The site on the DUF1499 domain-containing protein from Aquisalinus posed a problem of mixed chemistry. Its helices and loops set leucines and prolines among acidic and basic side chains. A binder had to cover the nonpolar patches, yet any charge it buried would need a partner to make up for lost water.

Target sequence: MIDFLTFTRPSRPNNYLACTEEHCPKAGCDLPAPVFDVPLAQLVEAWEALIAEQPRLEETARSSDGWQREYVQRTRFLHLPDTITVRFVAGEEGGLPATRVLLHSQARYGYYDFGVNKQRVLGWLADLERRLPLK

Starting nanobody (VHH) sequence: QVQLVESGGGLVQAGGSLRLSCAASGFTSNIVVYWWYRQAPGKEREWVAAIFVRSGRTWYADSVKGRFTISRDNAKNTVYLQMNSLKPEDTAVYYCNVDVRVSSFELKEYWGQGTQVTVSA

This is the structural model for those sequences.
């Protein structure tokens, strides 16, 4: 499973990373890791509901604290594996509970992913946001 | 198809302010998120800020946090980037980008043509 603090990314256009300079100091981020204005447990509950709806997806690893998880999703026709790693980071914004999501998606094989990993990261973050209460 | 038109760019002195606009038209009902990106001469394009359509949640690059504010006019499918305390390092072409949901598992992105921002010392 990825260690975000030591992680380096290949320069190949076959992955997408939502992170911060603090959490991924050795990798360039494609997207700032979002911060959601909810406690960690509430965000993880929404995440688990989102994950349960995804086709051809298996959880393959989980950290001992339970806040980092690894998944493999296989493409529909060629069954090619993509590895997804999420880390939930509890914090605060303005004195209120807030949770940051680190998210990496990478094709295991091939040089190009044709935007699949970007689409997954953005789509899953949008679906996660949709499952949270409006402000 | 979604069309994006940016406006509001120009020349401003360091410490000044500008407000960029991105007007979206076409099939805009399925826009999920608006992005602002920028590209300085000789550099790679970088993201700047984002706003989610459903909730209004916003995100910023560390280099602009506290100086730039992204906002959206719900009625007009228009997104703004208010840029305060501008620095010469903010000089770039600024691009609007959207992700549009086209199916349960697919987003399609669209880009605007960009608007030039030049910050003089």
């Amino acid at each position: 499973m990825i260690d975000f603090l030591t992680f380096t990314r290949p320069s190949r256009p076959n992955n997408y990373l939502a992170c911060t300079e603090e959490h991924c100091p050795k990798a360039g981020c494609d997207l700032p890791a979002p911060v959601f204005d909810v406690p960690l447990a509430q965000l993880v509950e929404a995440w688990e509901a989102l994950i349960a709806e995804q086709p051809r997806l298996e959880e393959t690893a989980r950290s001992s604290d339970g806040w980092q998880r690894e998944y493999v999703q296989r493409t529909r026709f060629l069954h090619l594996p993509d590895t997804i790693t999420v880390r939930f980071v509890a914090g605060e914004e303005g004195g209120l509970p807030a949770t940051r999501v680190l998210l990496h998606s990478q094709a295991r094989y091939g040089y190009y992913d044709f935007g699949v990993n970007k689409q997954r990261v953005l789509g899953w973050l949008a679906d996660l946001e949709r499952r949270l209460p409006l402000k | 198809q979604v069309q994006l038109v940016e406006s509001g760019g120009g020349l401003v002195q360091a410490g000044g302010s500008l407000r960029l606009s991105c007007a979206a038209s076409g099939f805009t009902s399925n826009i999920v998120v608006y992005w602002w990106y920028r590209q300085a001469p000789g550099k790679e394009r970088e993201w700047v800020a984002a706003i989610f359509v459903r909730s209004g949640r916003t995100w910023y690059a560390d280099s602009v946090k506290g100086r730039f504010t992204i906002s959206r006019d719900n009625a007009k499918n228009t997104v703004y980037l208010q840029m305060n305390s501008l620095k010469p390092e903010d000089t770039a072409v600024y691009y609007c980008n959207v992700d549009v949901r086209v199916s349960s598992f697919e987003l399609k992105e669209y880009w605007g043509q960009g608007t030039q921002v030049t910050v003089s010392a």

Residues are numbered sequentially along each chain, not by an antibody scheme. All structures and effects on binding described here were computed, not measured. Each variant was made from the current lead, initially the starting nanobody, and ranked against it. Replacements and headings always refer to nanobody residues.

## Variant 1: Ser55 and Glu109

This variant carried threonine in place of Ser55 in CDR2 and serine in place of Glu109 in CDR3. Ser55 had hydrogen-bonded to the target's Glu129, while Glu109 had formed a salt bridge with its Lys118. The variant ranked far worse and could not be placed reliably on the target. Serine cannot supply the lost charge, and threonine's extra methyl may have crowded Glu129, but the two effects were inseparable.

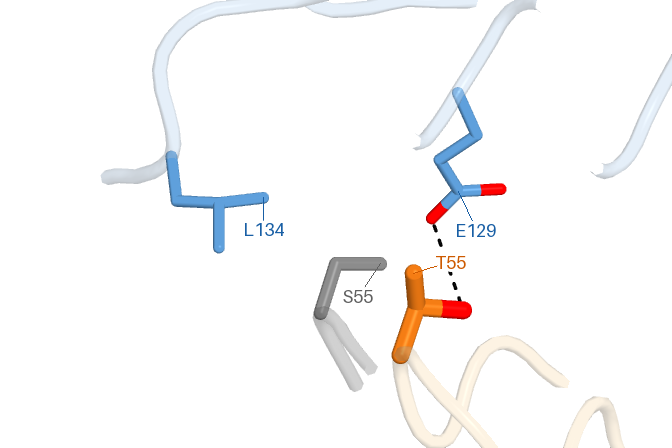
Threonine in place of Ser55 near Glu129 and Leu134, with the old side chain gray, the new one orange and target residues blue. These views use one predicted model apiece and draw its polar contacts as dashes; the discussion ignores those that don't recur across predictions.

## Variant 2: Asp99 and Ser104

CDR3 received asparagine in place of Asp99, which had only grazed the target's Leu122, and arginine in place of Ser104, which had lacked a lasting contact. The pair ranked better and became the current lead. Arg104 formed a salt bridge with the target's Glu53, Asn99 still grazed Leu122, and the nanobody's Arg57 stopped packing against Glu129. The new ion pair was a plausible cause, though removing a charge beside a leucine could also have helped.

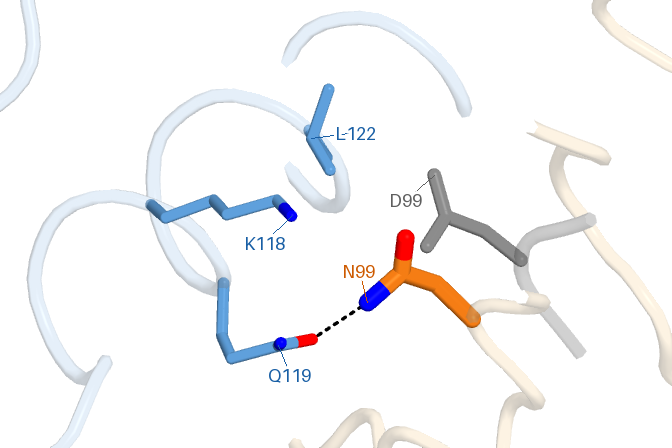
Asparagine in place of Asp99, with the target's Lys118, Gln119 and Leu122.

## Variant 3: Ser55 and Asn99

Leucine in place of Ser55 was combined with phenylalanine in place of Asn99. The serine had bonded to the target's Glu129, and the asparagine had brushed its Leu122. This design ranked far worse, with no dependable binding geometry. Leucine cannot donate a side-chain hydrogen bond, and either bulky group may have lacked room.

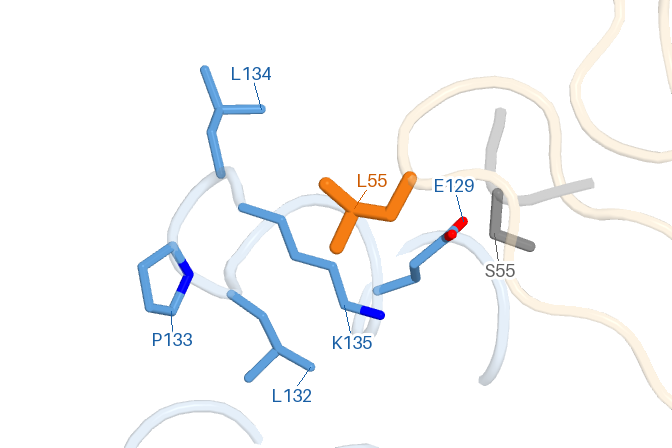
Leucine in place of Ser55, with the target's Glu129 and Leu132 through Lys135.

## Variant 4: Val32 and Arg54

The replacements were threonine in place of Val32 in CDR1 and isoleucine in place of Arg54 in CDR2. Val32 had lightly touched the target's Ala126; Arg54 had bonded to the backbone of its Glu129 and lain against Arg130 and Leu134. The result ranked far worse, and its position on the target was uncertain. Both new residues branch at the beta carbon, which restricts backbone shape, so either might have distorted its loop.

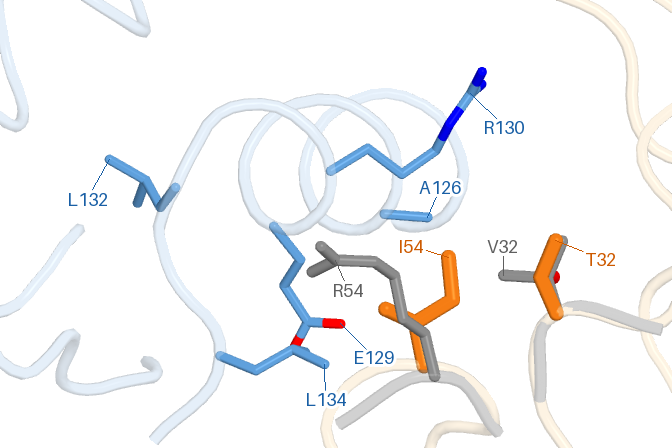
Isoleucine in place of Arg54 and threonine in place of Val32, laid onto the earlier design's pose near the target's Ala126, Glu129, Arg130 and Leu134.

## Variant 5: Arg54

Glycine in place of Arg54 removed the side chain of the residue that had met the target's Glu129, Arg130 and Leu134. The variant ranked far better and took over as the current lead. Gly54 made no persistent contact, so new interactions at this position did not explain the gain. Glycine may have allowed a CDR2 turn that arginine and isoleucine disfavored. The arginine's contacts had evidently been dispensable, and its loss could not by itself account for the isoleucine variant's ranking.

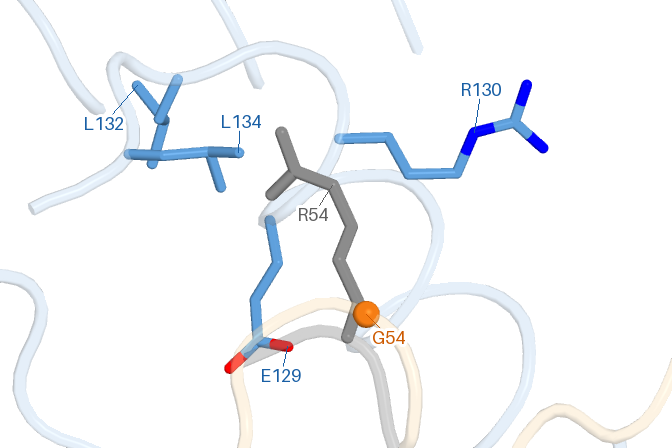
Glycine in place of Arg54, with the target's Glu129, Arg130, Leu132 and Leu134.

## Variant 6: Tyr34 and Val100

Methionine in place of Tyr34 in CDR1 accompanied alanine in place of Val100 in CDR3. Neither original residue had been in regular contact with the target. Together the replacements ranked better, and both were carried forward. The new residues did not engage the target either, leaving the gain unexplained by contacts; an indirect effect on loop packing was possible.

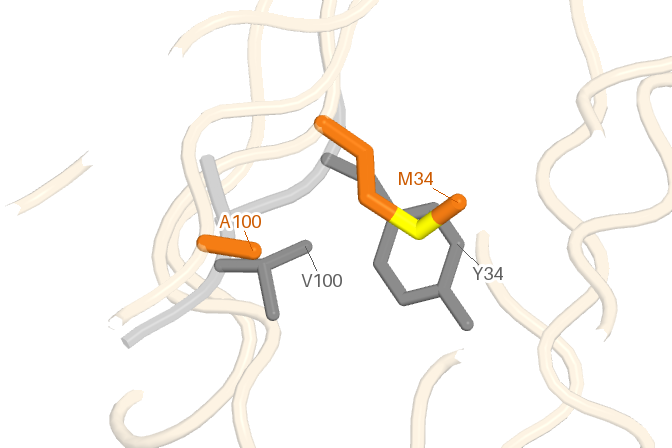
Methionine in place of Tyr34 and alanine in place of Val100, with no target residue close enough to be drawn.

## Variant 7: Val33

The sole change was serine in place of Val33, a CDR1 residue that had rested against Leu122 on a target helix. It ranked far worse, and no credible complex emerged. Valine's methyl groups suit a leucine surface, whereas serine is smaller and polar. The loss probably reflected poorer nonpolar packing.

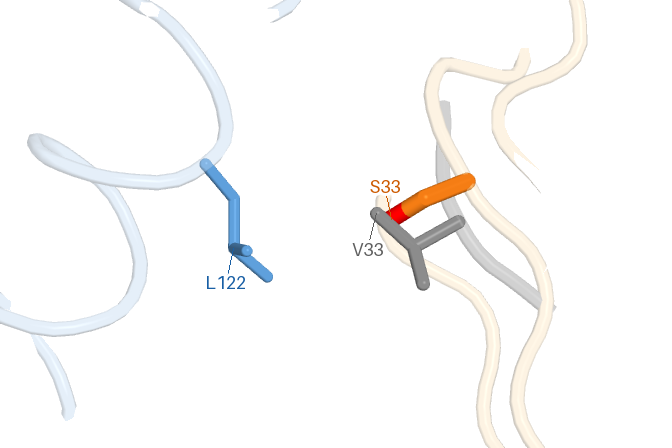
Serine in place of Val33, beside the target's Leu122.

## Variant 8: Ser55 and Glu106

Here methionine stood in place of Ser55, and arginine in place of Glu106 in CDR3. Ser55 had both bonded to and packed against the target's Glu129, and Glu106 had paired with Arg76 in a target loop. The combination ranked far worse.

Met55 lay against Glu129 and Leu134 without the hydrogen bond, and Arg106 found no stable partner. The nanobody's Leu107 gained a backbone hydrogen bond to Gln119, while its Phe52 left Leu122. The gains apparently could not offset the lost polar pairings and possible repulsion from Arg76.

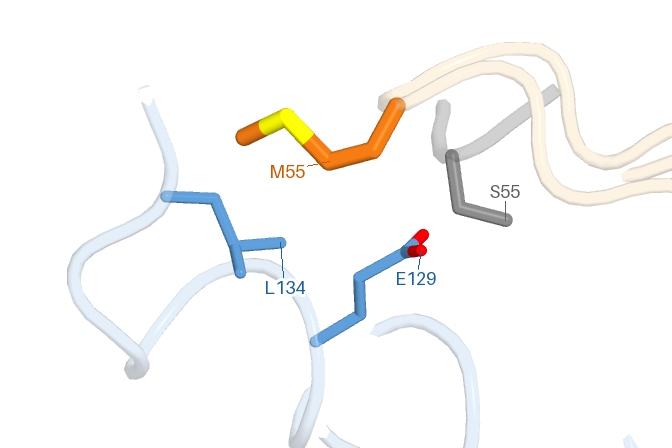
Methionine in place of Ser55, with the target's Glu129 and Leu134.

## Variant 9: Arg57 and Phe105

Valine in place of Arg57 in CDR2 came with glutamine in place of Phe105 in CDR3. On the target, Arg57 had bonded to the Pro32 backbone, formed a salt bridge with Glu129, and packed against Pro34, Glu129 and Leu134. Phe105 had covered Glu53, Gln54 and Pro55. Ranking far worse, the variant had no trustworthy docked structure. Losing either the arginine's charge and reach or the phenylalanine's flat ring could have been responsible.

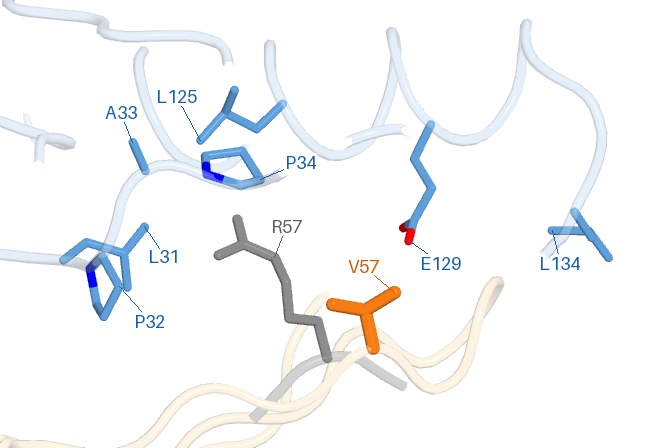
Valine in place of Arg57, with the target's Leu31 through Pro34, Leu125, Glu129 and Leu134.

## Variant 10: Ser55 and Glu106

Alanine in place of Ser55 and leucine in place of Glu106 altered the partners of the target's Glu129 and Arg76, respectively. This variant ranked worse. Ala55 kept the packing against Glu129 but not the hydrogen bond, Leu106 made no lasting contact, and the nanobody's Phe52 no longer packed on Glu129. The penalty was milder than with methionine and arginine, perhaps because alanine added no bulk and leucine no repelling charge.

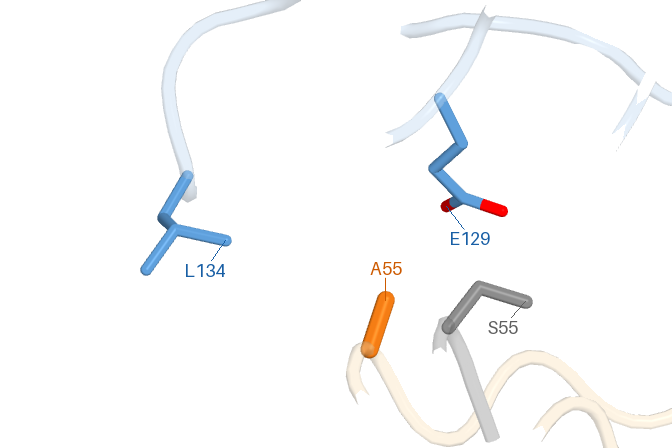
Alanine in place of Ser55, with the target's Glu129 and Leu134.

## Variant 11: Ser29 and Glu106

This design had phenylalanine in place of Ser29 in CDR1 and aspartate in place of Glu106. Ser29 had made no consistent contact, whereas Glu106 had held the target's Arg76. It ranked far worse, and its binding mode was unresolved. Aspartate kept the charge but, being one methylene shorter, may have failed to reach Arg76. Alternatively, the new ring may have disturbed CDR1.

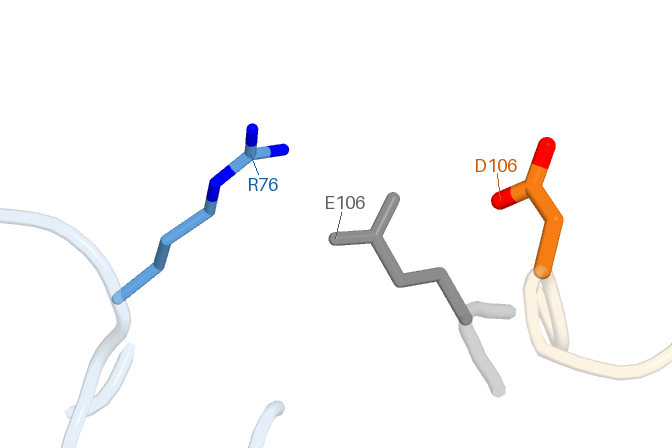
Aspartate in place of Glu106, beside the target's Arg76.

## Variant 12: Leu107 and Glu109

CDR3 took isoleucine in place of Leu107, which had packed against the target's Gln119 and Gly123, and leucine in place of Glu109, the partner of its Lys118. The design ranked far worse.

The nanobody shifted on the target. Ile107 bonded through its backbone to Gln119 and packed on Leu122 and Gly123, while Leu109 merely grazed Lys118 and Leu122. In CDR2, Arg57 left Pro34 and gained contacts with Asp37, Pro133 and Lys135; Phe52 lost its packing on Leu122, and Ser55 its packing on Glu129. As in variant 1, a poor ranking accompanied removal of Glu109, suggesting, without isolating it, that this salt bridge helped position the nanobody.

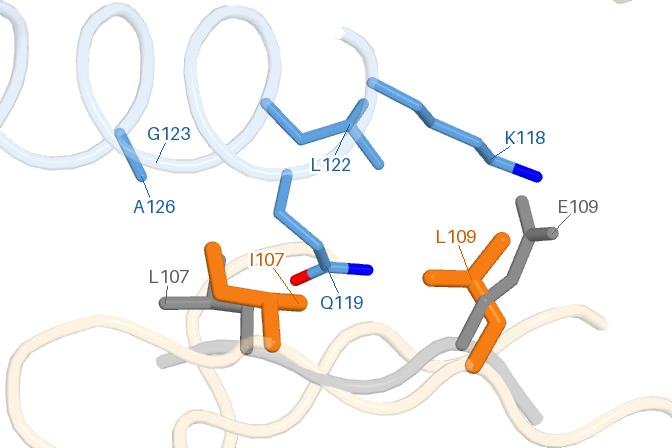
Isoleucine in place of Leu107 and leucine in place of Glu109, with the old binder laid onto the new pose near the target's Lys118, Gln119, Leu122 and Gly123.

## Variant 13: Arg57

Asparagine in place of Arg57 changed the residue that had spanned the target's Pro32, Pro34, Glu129 and Leu134. On its own, this replacement ranked far worse. Asn57 only skimmed Glu129 and Lys135, although the nanobody's Asn99 now packed on Leu122. A short, neutral amide apparently could not link the target's proline-bearing loop to the helix carrying Glu129.

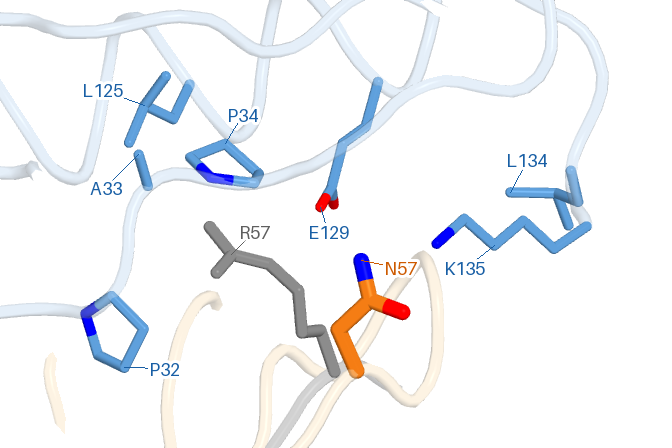
Asparagine in place of Arg57, with the target's Pro32, Pro34, Glu129, Leu134 and Lys135.

## Variant 14: Phe52 and Arg57

CDR2 carried valine in place of Phe52 and lysine in place of Arg57. Phe52 had lain across the target's Leu31, Leu122, Ala126 and Glu129, and Arg57 had linked its Pro32 and Glu129. The pair ranked far worse, without a convincing fit to the target. Valine probably covered too little of the nonpolar patch, though the lysine could also have been responsible.

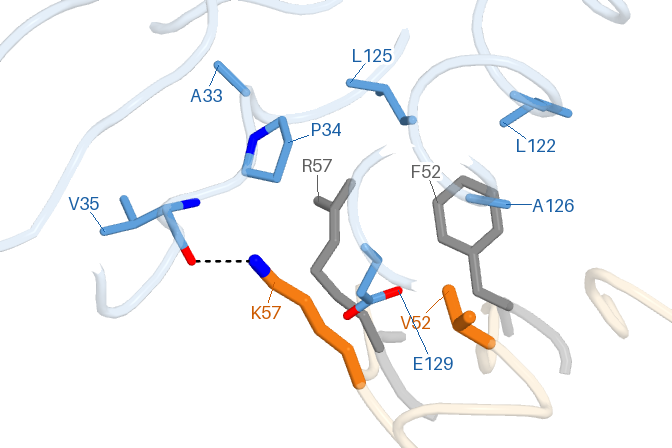
Lysine in place of Arg57 and valine in place of Phe52, with the target's Pro34, Val35, Leu122, Ala126 and Glu129.

## Variant 15: Phe52 and Phe105

Tyrosine in place of Phe52 and tyrosine in place of Phe105 added a hydroxyl to each ring. The first had covered the target's Leu31, Leu122, Ala126 and Glu129, the second its Glu53, Gln54 and Pro55. The variant ranked about the same, and the current lead was retained.

Tyr52 kept the packing and bonded to the Leu122 backbone. Tyr105 bonded to the Glu53 backbone and still covered Gln54 and Pro55, while the nanobody's Leu107 lost its packing on Gly123. The new hydrogen bonds may only have repaid the cost of stripping water from the hydroxyls.

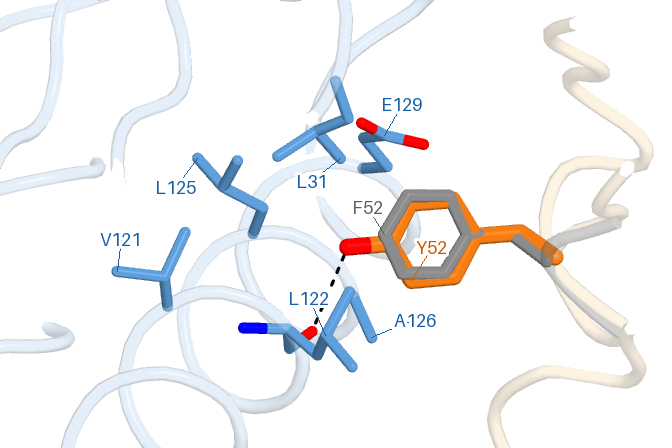
Tyrosine in place of Phe52, with the target's Leu31, Leu122, Leu125, Ala126 and Glu129.

## Variant 16: Arg57

Lysine in place of Arg57, now alone, kept a positive charge at the position that had engaged the target's Pro32, Pro34, Glu129 and Leu134. It ranked far worse. Lys57 bonded to the backbone of the target's Val35 and made none of those contacts. The nanobody's Phe52 and Ser55 lost their packing on Glu129, while Asn99 gained packing on Leu122. Charge alone was evidently insufficient: arginine's broad guanidinium group can donate hydrogen bonds to separate partners, an arrangement that lysine, asparagine and valine probably could not reproduce.

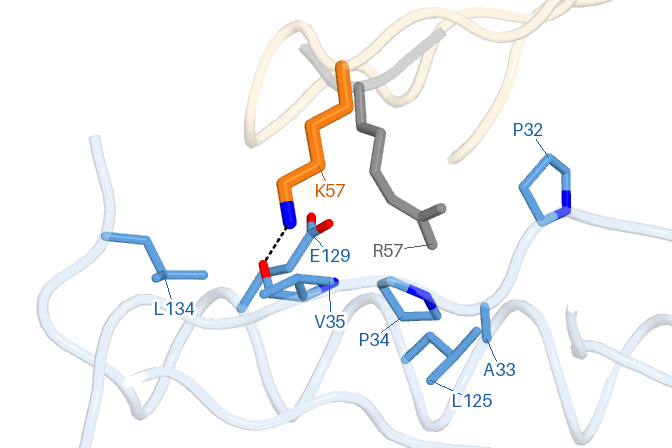
Lysine in place of Arg57, with the target's Pro32, Pro34, Val35, Glu129 and Leu134.

## The resulting design

The best design was variant 6, which combined Met34, Gly54, Asn99, Ala100 and Arg104. It ranked far better than the starting nanobody, and its interface was predicted with confidence.

Final sequence: QVQLVESGGGLVQAGGSLRLSCAASGFTSNIVVMWWYRQAPGKEREWVAAIFVGSGRTWYADSVKGRFTISRDNAKNTVYLQMNSLKPEDTAVYYCNVNARVSRFELKEYWGQGTQVTVSA

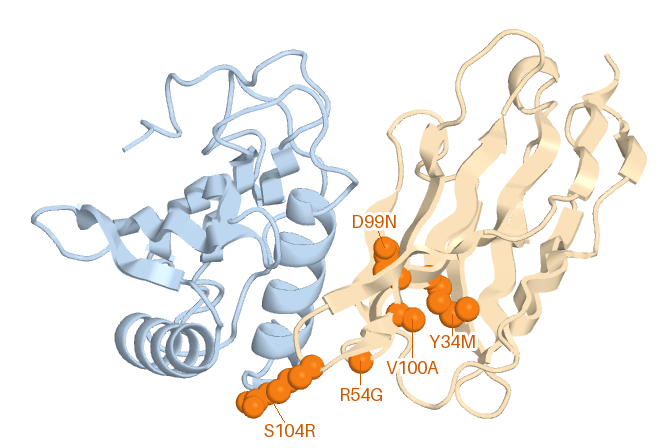
The whole final complex, with the target pale blue, the binder pale orange and the side chains that differ from the start as orange spheres.

## What the target asked of a binder

The predictions favored nonpolar cover for the target's Leu122 and Leu31, supplied by the nanobody's Val33, Trp35, Phe52 and Trp59, with Leu107 against Gln119 and Gly123 and Phe105 over Pro55. Tyrosines at 52 and 105 were tolerated together. Around the target's Glu129, the preferred CDR2 had arginine at 57, glycine at 54 and, less certainly, a small hydrogen-bond donor at 55.

The favored CDR3 matched the surrounding charges: Arg101 with the target's Asp127, Arg104 with Glu53, Glu106 with Arg76, and Glu109 with Lys118, which also bonded to framework Tyr37. The tryptophans, Tyr37 and Arg101 were never varied, and positions 55 and 104 through 109 were changed only in combinations, so their individual importance remained inferred.

The predictions argued most clearly against serine at 33 and against replacing Arg57, even with lysine. They also disfavored variants that removed the Ser55 hydroxyl, enlarged that residue, or neutralized, reversed or shortened a paired CDR3 glutamate.